# Editing a minibinder against PsiF

The target was the phosphate starvation-inducible protein PsiF from Gammaproteobacteria, and the sequence used may represent just one of its domains.

Target sequence: MFAAERTLTPQQQRMTSCNQQATAQALKGDARKTYMSDCLKNSKSAPGEKSLTPQQQKMRECNNQATQQSQKGDDRNKFMSACLKKAA

The starting design was a minibinder of 89 residues: SNKKDEARMLIQITIAKLESQLAKGPEKVDPEPGLKFLKNVVKEFEDDIDENVIDNADVVEKLFKDGMPPKDVAENIIYVLMKAKENLS

Co-folded model of the target and the binder:
Amino acid sequence: MFAAERTLTPQQQRMTSCNQQATAQALKGDARKTYMSDCLKNSKSAPGEKSLTPQQQKMRECNNQATQQSQKGDDRNKFMSACLKKAA
Amino acid sequence: SNKKDEARMLIQITIAKLESQLAKGPEKVDPEPGLKFLKNVVKEFEDDIDENVIDNADVVEKLFKDGMPPKDVAENIIYVLMKAKENLS
């Protein structure tokens, strides 16, 4: 009951997130090990995540940012062009 | 048992050594002794330690062999050791 509370480092926080996602997907055995290895190497998509293509995710992110900034007309076109172009 | 008490103490010591290395700088980190200890303790107490914790020890070993930076390997070792220690309580 006396947990010495310590602040997890970013890498340790990633381990927590990866474990929770693997458990939520009911991954076990070798499939879980493969998932954990990939998850800990990078933060890209995990098996069983709702997947949007990279282009679809980029379009959503760019559009949300433009809307949050209330960009209109030429400013929005410049923003969207630059935002989508860098992802390509 | 006395074996579990000893293991929990050795886990705590191993974590402290890795944390000391991390505090001195990433170039001072040598995760291999801690990794060997982690693999040994999860094997010795496989009946007491969650399957997922045992599997994560294997994953950390693979990541080390694949060239993951020593700093990140050490952080992963510490995490898995903390979970193993909880299971041995």

The site on the target was mostly helical. It comprised Gln11, Gln12, Met15, Thr16, Asn19, Thr23, Arg32, Lys33, Met36, Ser37 and Leu40 in helices, with Arg6, Leu8, Thr9 and Lys41 in loops. This surface mixed hydrophobic, neutral polar and positively charged side chains.

All structures and binding effects described here were computed, and none was measured. Each round edited the working design, meaning the best design up to that point, and was compared with it. The starting design could not be placed on the target with confidence.

## The binder's helical surfaces

Round 1 introduced K62D, reversing a charge in helix 3 of the binder, where Lys62 had no assignable contacts. The edit yielded a binder predicted to grip the target less firmly than the working design, and it was discarded. The placement remained uncertain, so no contact could explain the decline.

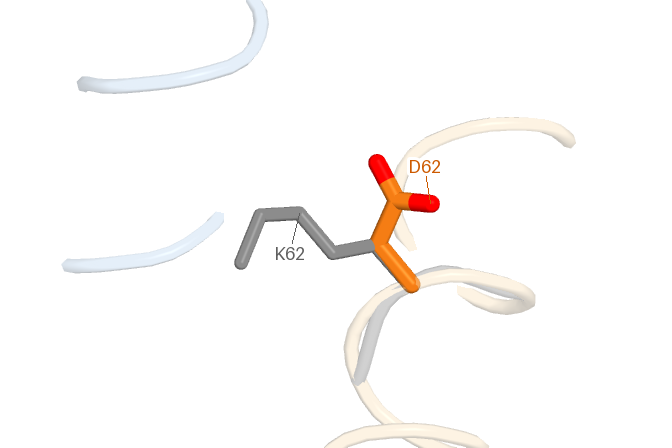
Close-up of K62D, with the old binder laid onto the new pose and no target residue near enough to draw; close-ups show the old side chain in gray, the new one in orange and target residues in blue. Here and below, any dashes link polar atoms that lie close in one sampled model; the text goes by what most predictions agree on, which may be fewer bonds.

Round 2 made R8K in helix 1, where the binder's Arg8 likewise had no known partner. The variant was predicted to be about as good a binder as the working design and was not retained. Lysine preserved the positive charge, and the complex was still unresolved.

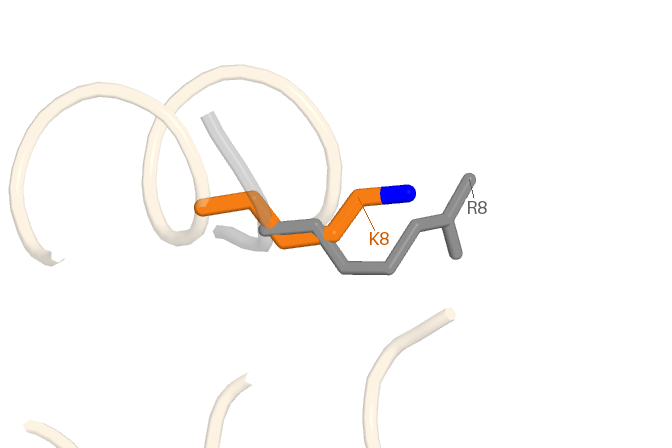
Close-up of R8K, with no target residue near enough to draw.

Round 3 made Y79W in helix 4, replacing a tyrosine whose contacts were also undefined. Adding this edit was expected to make binding much tighter, and the variant became the working design. The binder now took up a defined position, with Trp79 lying against the target's Gln12, Met15, Thr16 and Asn19 and forming a hydrogen bond to Thr16. Tryptophan offers a broader ring surface than tyrosine, along with an NH donor. That combination probably suited a stretch of helix on which a methionine was surrounded by polar residues.

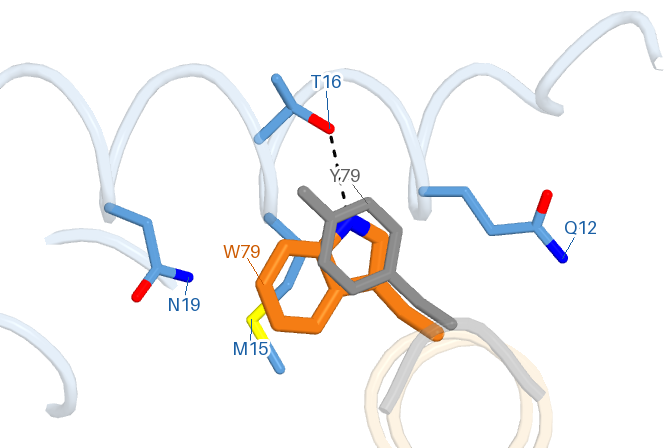
Close-up of Y79W with target residues Gln12, Met15, Thr16 and Asn19.

## The central interface and its margins

Round 4 made L63N in helix 3, where Leu63 had rested against the target's Ser37, Leu40 and Lys41. Taken on its own, the edit appeared roughly neutral for predicted binding, so Leu63 stayed. Asn63 lost touch with Leu40 but remained against Ser37 and Lys41, and it hydrogen-bonded to both the side chain and the backbone of Ser37. Nearby, the binder's Asp66 formed a salt bridge with Lys41, Met68 met that lysine, and Lys62 brought a like charge close to it. The polar gains may have just balanced the lost hydrophobic contact and the added repulsion.

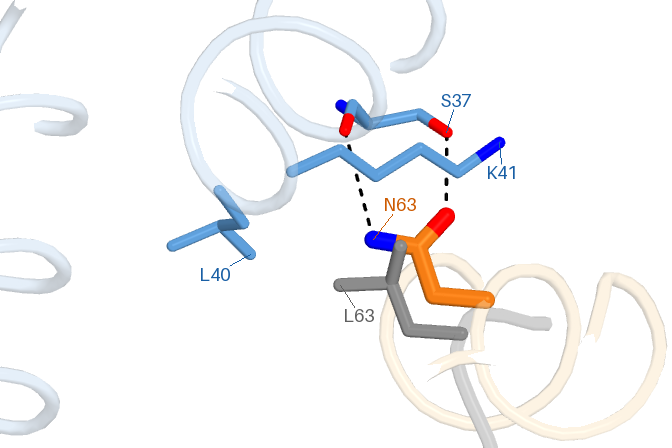
Close-up of L63N with target residues Ser37, Leu40 and Lys41.

Round 5 made N56G, removing a helix 3 side chain that had hydrogen-bonded to the target's Asn19. This gave a binder with a weaker predicted grip than the working design, and it was dropped. Gly56 made no lasting contact, and the binder's Asn76 lost its contact with the target's Met15. The binder's Asp66 and Lys62 again approached Lys41. The missing hydrogen bond was a likely cause of the decline, perhaps compounded by glycine's tendency to loosen a helix.

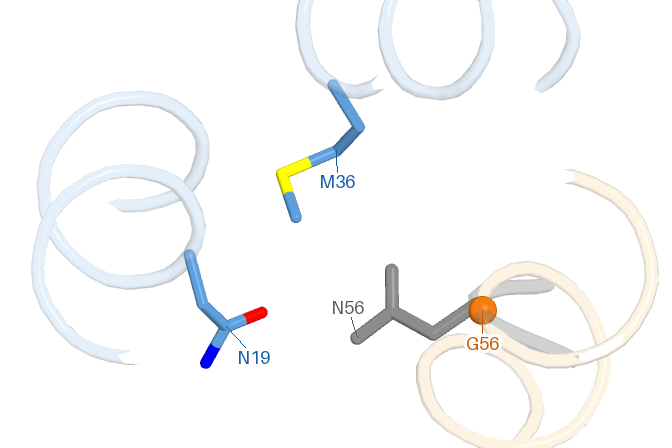
Close-up of N56G with target residues Asn19 and Met36.

Round 6 made V80K in helix 4, where Val80 had only grazed the target's Met15. The variant was predicted to be a far worse binder than the working design and was rejected. It could no longer be placed reliably. A long, charged side chain beside the methionine may have disturbed a hydrophobic part of the interface, or the binder's own packing.

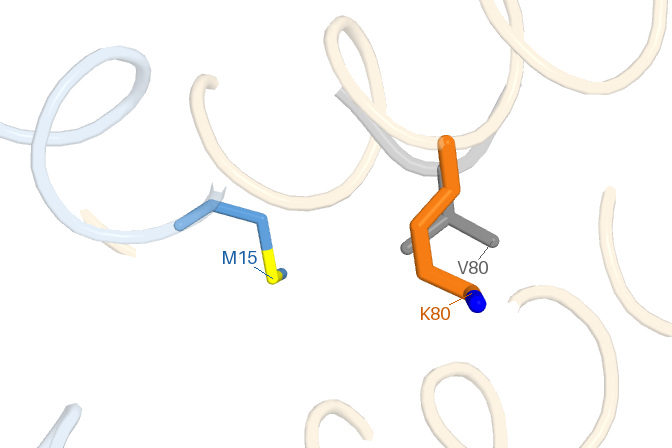
Close-up of V80K with target residue Met15.

Round 7 combined V59I in helix 3 with M82Q in helix 4. Val59 had sat against the target's Lys33, Met36 and Ser37, and Met82 against its Arg6. Adding the pair was expected to make binding much weaker, and neither edit was kept. No dependable binding arrangement remained. Isoleucine may have crowded a space that fitted valine, or glutamine may have been a poor substitute for methionine along the arginine side chain. The two effects could not be separated.

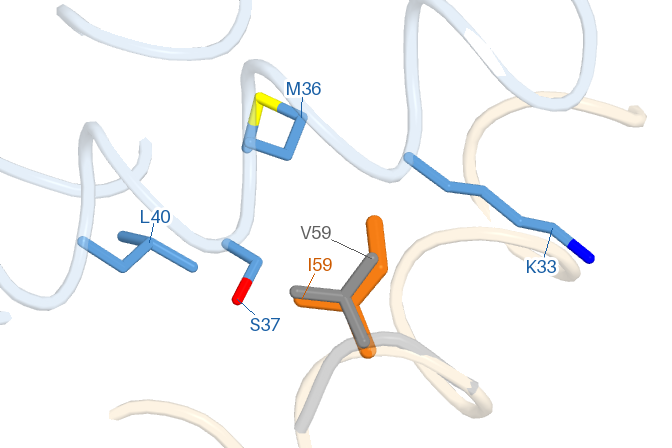
Close-up of V59I with target residues Lys33, Met36, Ser37 and Leu40.

Round 8 made L63P, again replacing the leucine that met the target's Ser37, Leu40 and Lys41. By itself, the edit appeared to disfavor binding strongly in the prediction, and it was discarded. The binder's position became uncertain. Because asparagine had been tolerated here, losing the leucine was unlikely to be the whole explanation. Proline lacks a backbone NH and probably distorted helix 3 where it faced the target.

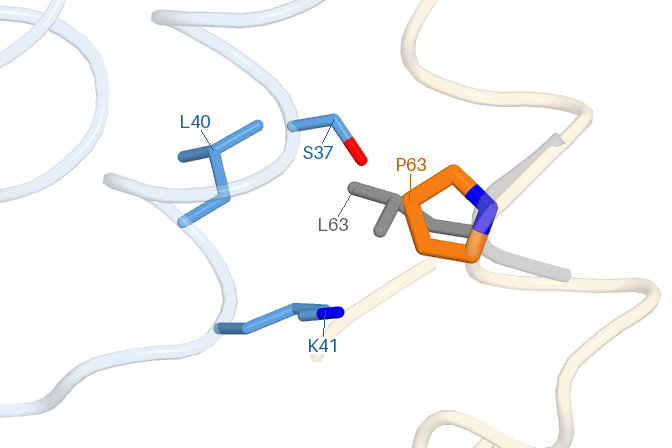
Close-up of L63P with target residues Ser37, Leu40 and Lys41.

Round 9 paired E51D in helix 3 with N76L in helix 4. Glu51 had made no persistent contact, whereas Asn76 had touched the target's Gln11 and Met15 and hydrogen-bonded to Gln11. The pair yielded a binder predicted to hold the target about as firmly as the working design, which was left unchanged. Asp51 stayed clear of the target, while Leu76 gave up the hydrogen bond, kept both neighbors and reached Leu40.

Elsewhere, the binder's Asn56 met Met15, and its Asp66 and Lys62 drew near Lys41. Its Met68 left Leu40, and its Glu75 lost a hydrogen bond to Gln12. These gains and losses plausibly cancelled, although neither edit was tested alone.

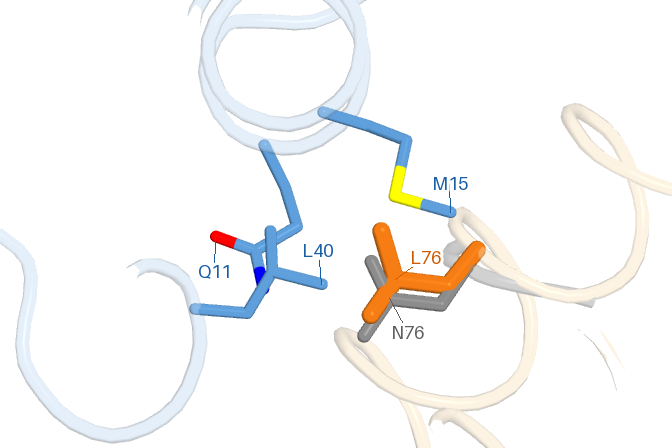
Close-up of N76L with target residues Gln11, Met15 and Leu40.

Round 10 made N56Q, lengthening by one methylene the side chain that had hydrogen-bonded to the target's Asn19. The variant was predicted to bind far worse than the working design and was set aside. The model no longer settled on a trustworthy complex. Together with the glycine result, this suggested that position 56 needed an amide at the right distance: glycine supplied none, and glutamine may have overreached into a confined space.

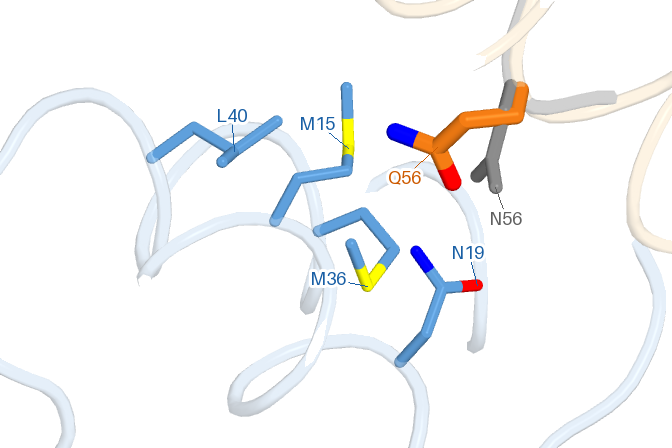
Close-up of N56Q with target residues Met15, Asn19, Met36 and Leu40.

## Helix 4 beside the target's Gln11 and Gln12

Round 11 made I78P, at a residue that had just brushed the target's Gln12. Adding the edit was expected to weaken binding, and it was not retained. Pro78 kept that slight contact, but the binder's Glu75 now hydrogen-bonded to Gln12 through its backbone instead of its side chain, and Met82 lost contact with the target's Arg6. A proline immediately before Trp79 probably strained the helix that presented these residues.

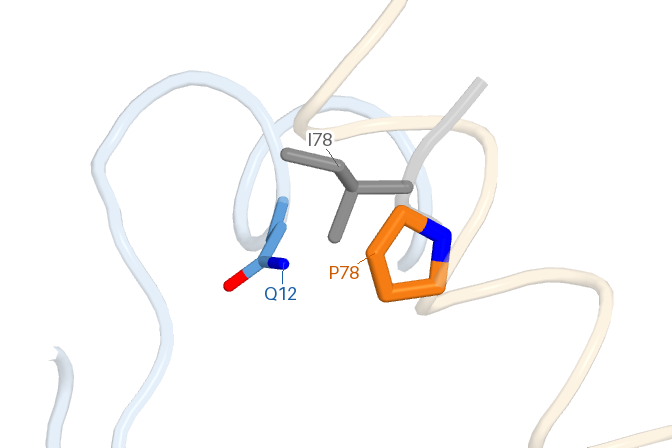
Close-up of I78P with target residue Gln12.

Round 12 made D72E, where Asp72 had lain against the target's Gln11. On its own, the edit appeared to favor predicted binding, and it joined Y79W in the working design. Glu72 still contacted Gln11. The binder's Glu75 settled against Gln12 and exchanged its side-chain hydrogen bond for a backbone one, while Met68 left the target's Leu40 and Lys62 approached its Lys41. These mixed changes did not clearly explain the gain. Glutamate's longer reach or greater helix propensity may have helped.

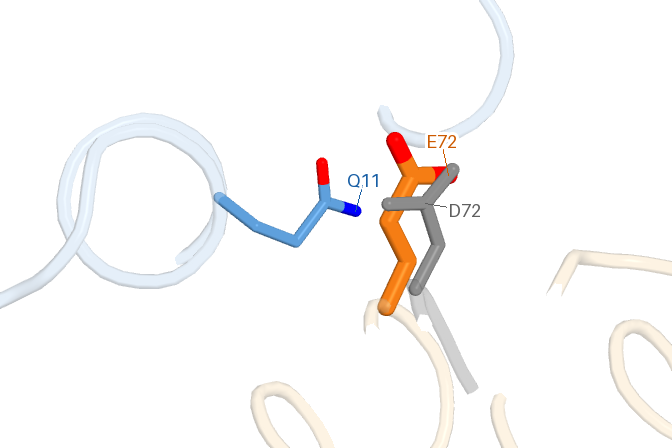
Close-up of D72E with target residue Gln11.

## Contacts around the target's Arg32, Met15 and Arg6

Round 13 made N52G in helix 3, where Asn52 had rested against the target's Arg32. The edit produced a binder predicted to grip the target far less firmly than the working design, and it was rejected. Gly52 retained only marginal contact with Arg32, and the salt bridge between the binder's Asp55 and the target's Lys33 disappeared. Asn52 therefore seemed to support this end of the interface, through its own contact and possibly by keeping the next helical turn in position.

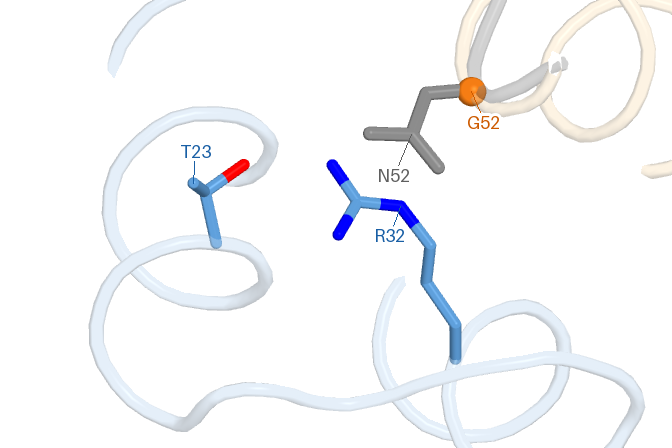
Close-up of N52G with target residues Thr23 and Arg32.

Round 14 made V80I, enlarging the valine that had skimmed the target's Met15. The variant was computed to be about as good a binder as the working design, so Val80 remained. Ile80 made fuller contact with Met15, and the binder's Lys62 no longer lay close to the target's Lys41, yet neither change brought a clear benefit. Considered with V80K, the result suggested that hydrophobic character mattered more here than a small difference in size.

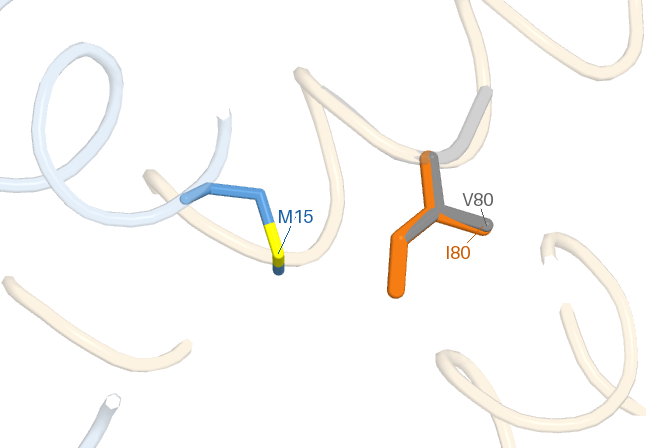
Close-up of V80I with target residue Met15.

Round 15 made I15Y in helix 1, where the binder's Ile15 had lightly touched the target's Arg6. Adding this edit was predicted to make binding weaker, and it was dropped. Tyr15 found no stable partner on the target, and the binder's Glu19 lost its salt bridge with Arg6. The bulky ring may have displaced the arginine from its acidic partner.

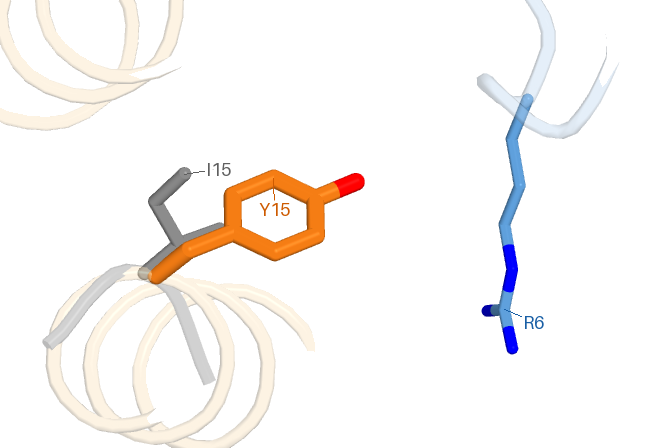
Close-up of I15Y with target residue Arg6.

Round 16 combined E19D in helix 1 with L63N in helix 3. The binder's Glu19 had formed the salt bridge with Arg6, and Leu63 had contacted the target's Ser37, Leu40 and Lys41. Taken together, the edits appeared to favor binding in the prediction, and both were carried forward. Asp19 preserved the salt bridge. Asn63 again hydrogen-bonded to the side chain and backbone of Ser37 and touched Lys41, while the binder's Met68 gained contact with Leu40 and Lys41.

Met68 may thus have covered the hydrophobic surface vacated by Leu63. However, L63N alone had been about neutral before D72E was present, and E19D was never tested alone, so neither edit could be given the credit.

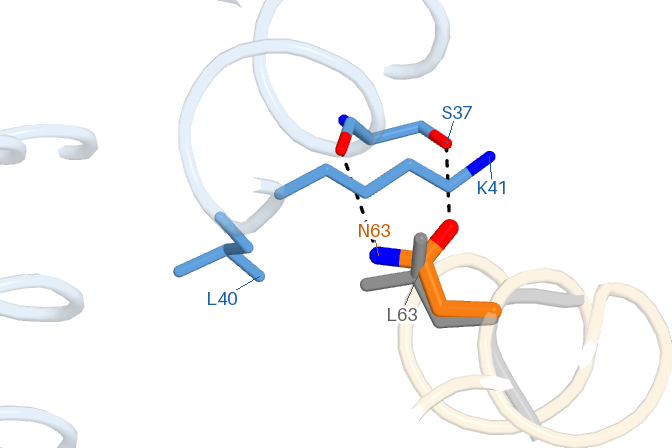
Close-up of L63N with target residues Ser37, Leu40 and Lys41, with the old binder laid onto the new pose.

## The complete interface

The best design overall carried E19D, L63N, D72E and Y79W. It had a confidently modelled interface and was predicted to bind far better than the starting design.

Final sequence: SNKKDEARMLIQITIAKLDSQLAKGPEKVDPEPGLKFLKNVVKEFEDDIDENVIDNADVVEKNFKDGMPPKEVAENIIWVLMKAKENLS

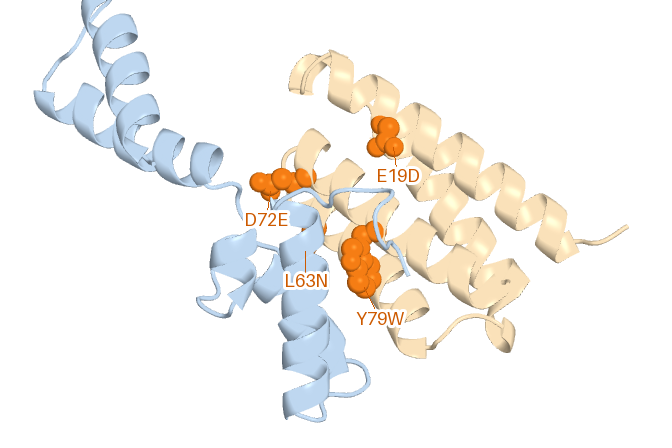
The whole final complex, with the target in pale blue, the binder in pale orange and the side chains that differ from the start as orange spheres.

The predictions favored an interface carried by binder helices 3 and 4, with tryptophan at position 79 covering the target helix around Met15 and hydrogen-bonding to Thr16. They favored asparagine at binder positions 52 and 56, facing the target's Arg32 and Asn19, and valine or isoleucine at position 80. Glutamate was preferred to aspartate at position 72, beside the target's Gln11. Position 63 accepted leucine or an asparagine bonded to the target's Ser37, and position 76 tolerated leucine in a paired edit.

The target's positive charges were met by acidic binder residues: Asp19 at Arg6, Asp55 and Asp58 at Lys33, and Asp66 at Lys41. The binder's Glu75 supplied hydrogen bonds to Thr9 and Gln12, and its Val59, Met68 and Met82 supplied nonpolar contact. The predictions disfavored proline at binder positions 63 and 78, glycine at 52 and 56, glutamine at 56, lysine at 80, tyrosine at 15, and the combination of V59I with M82Q.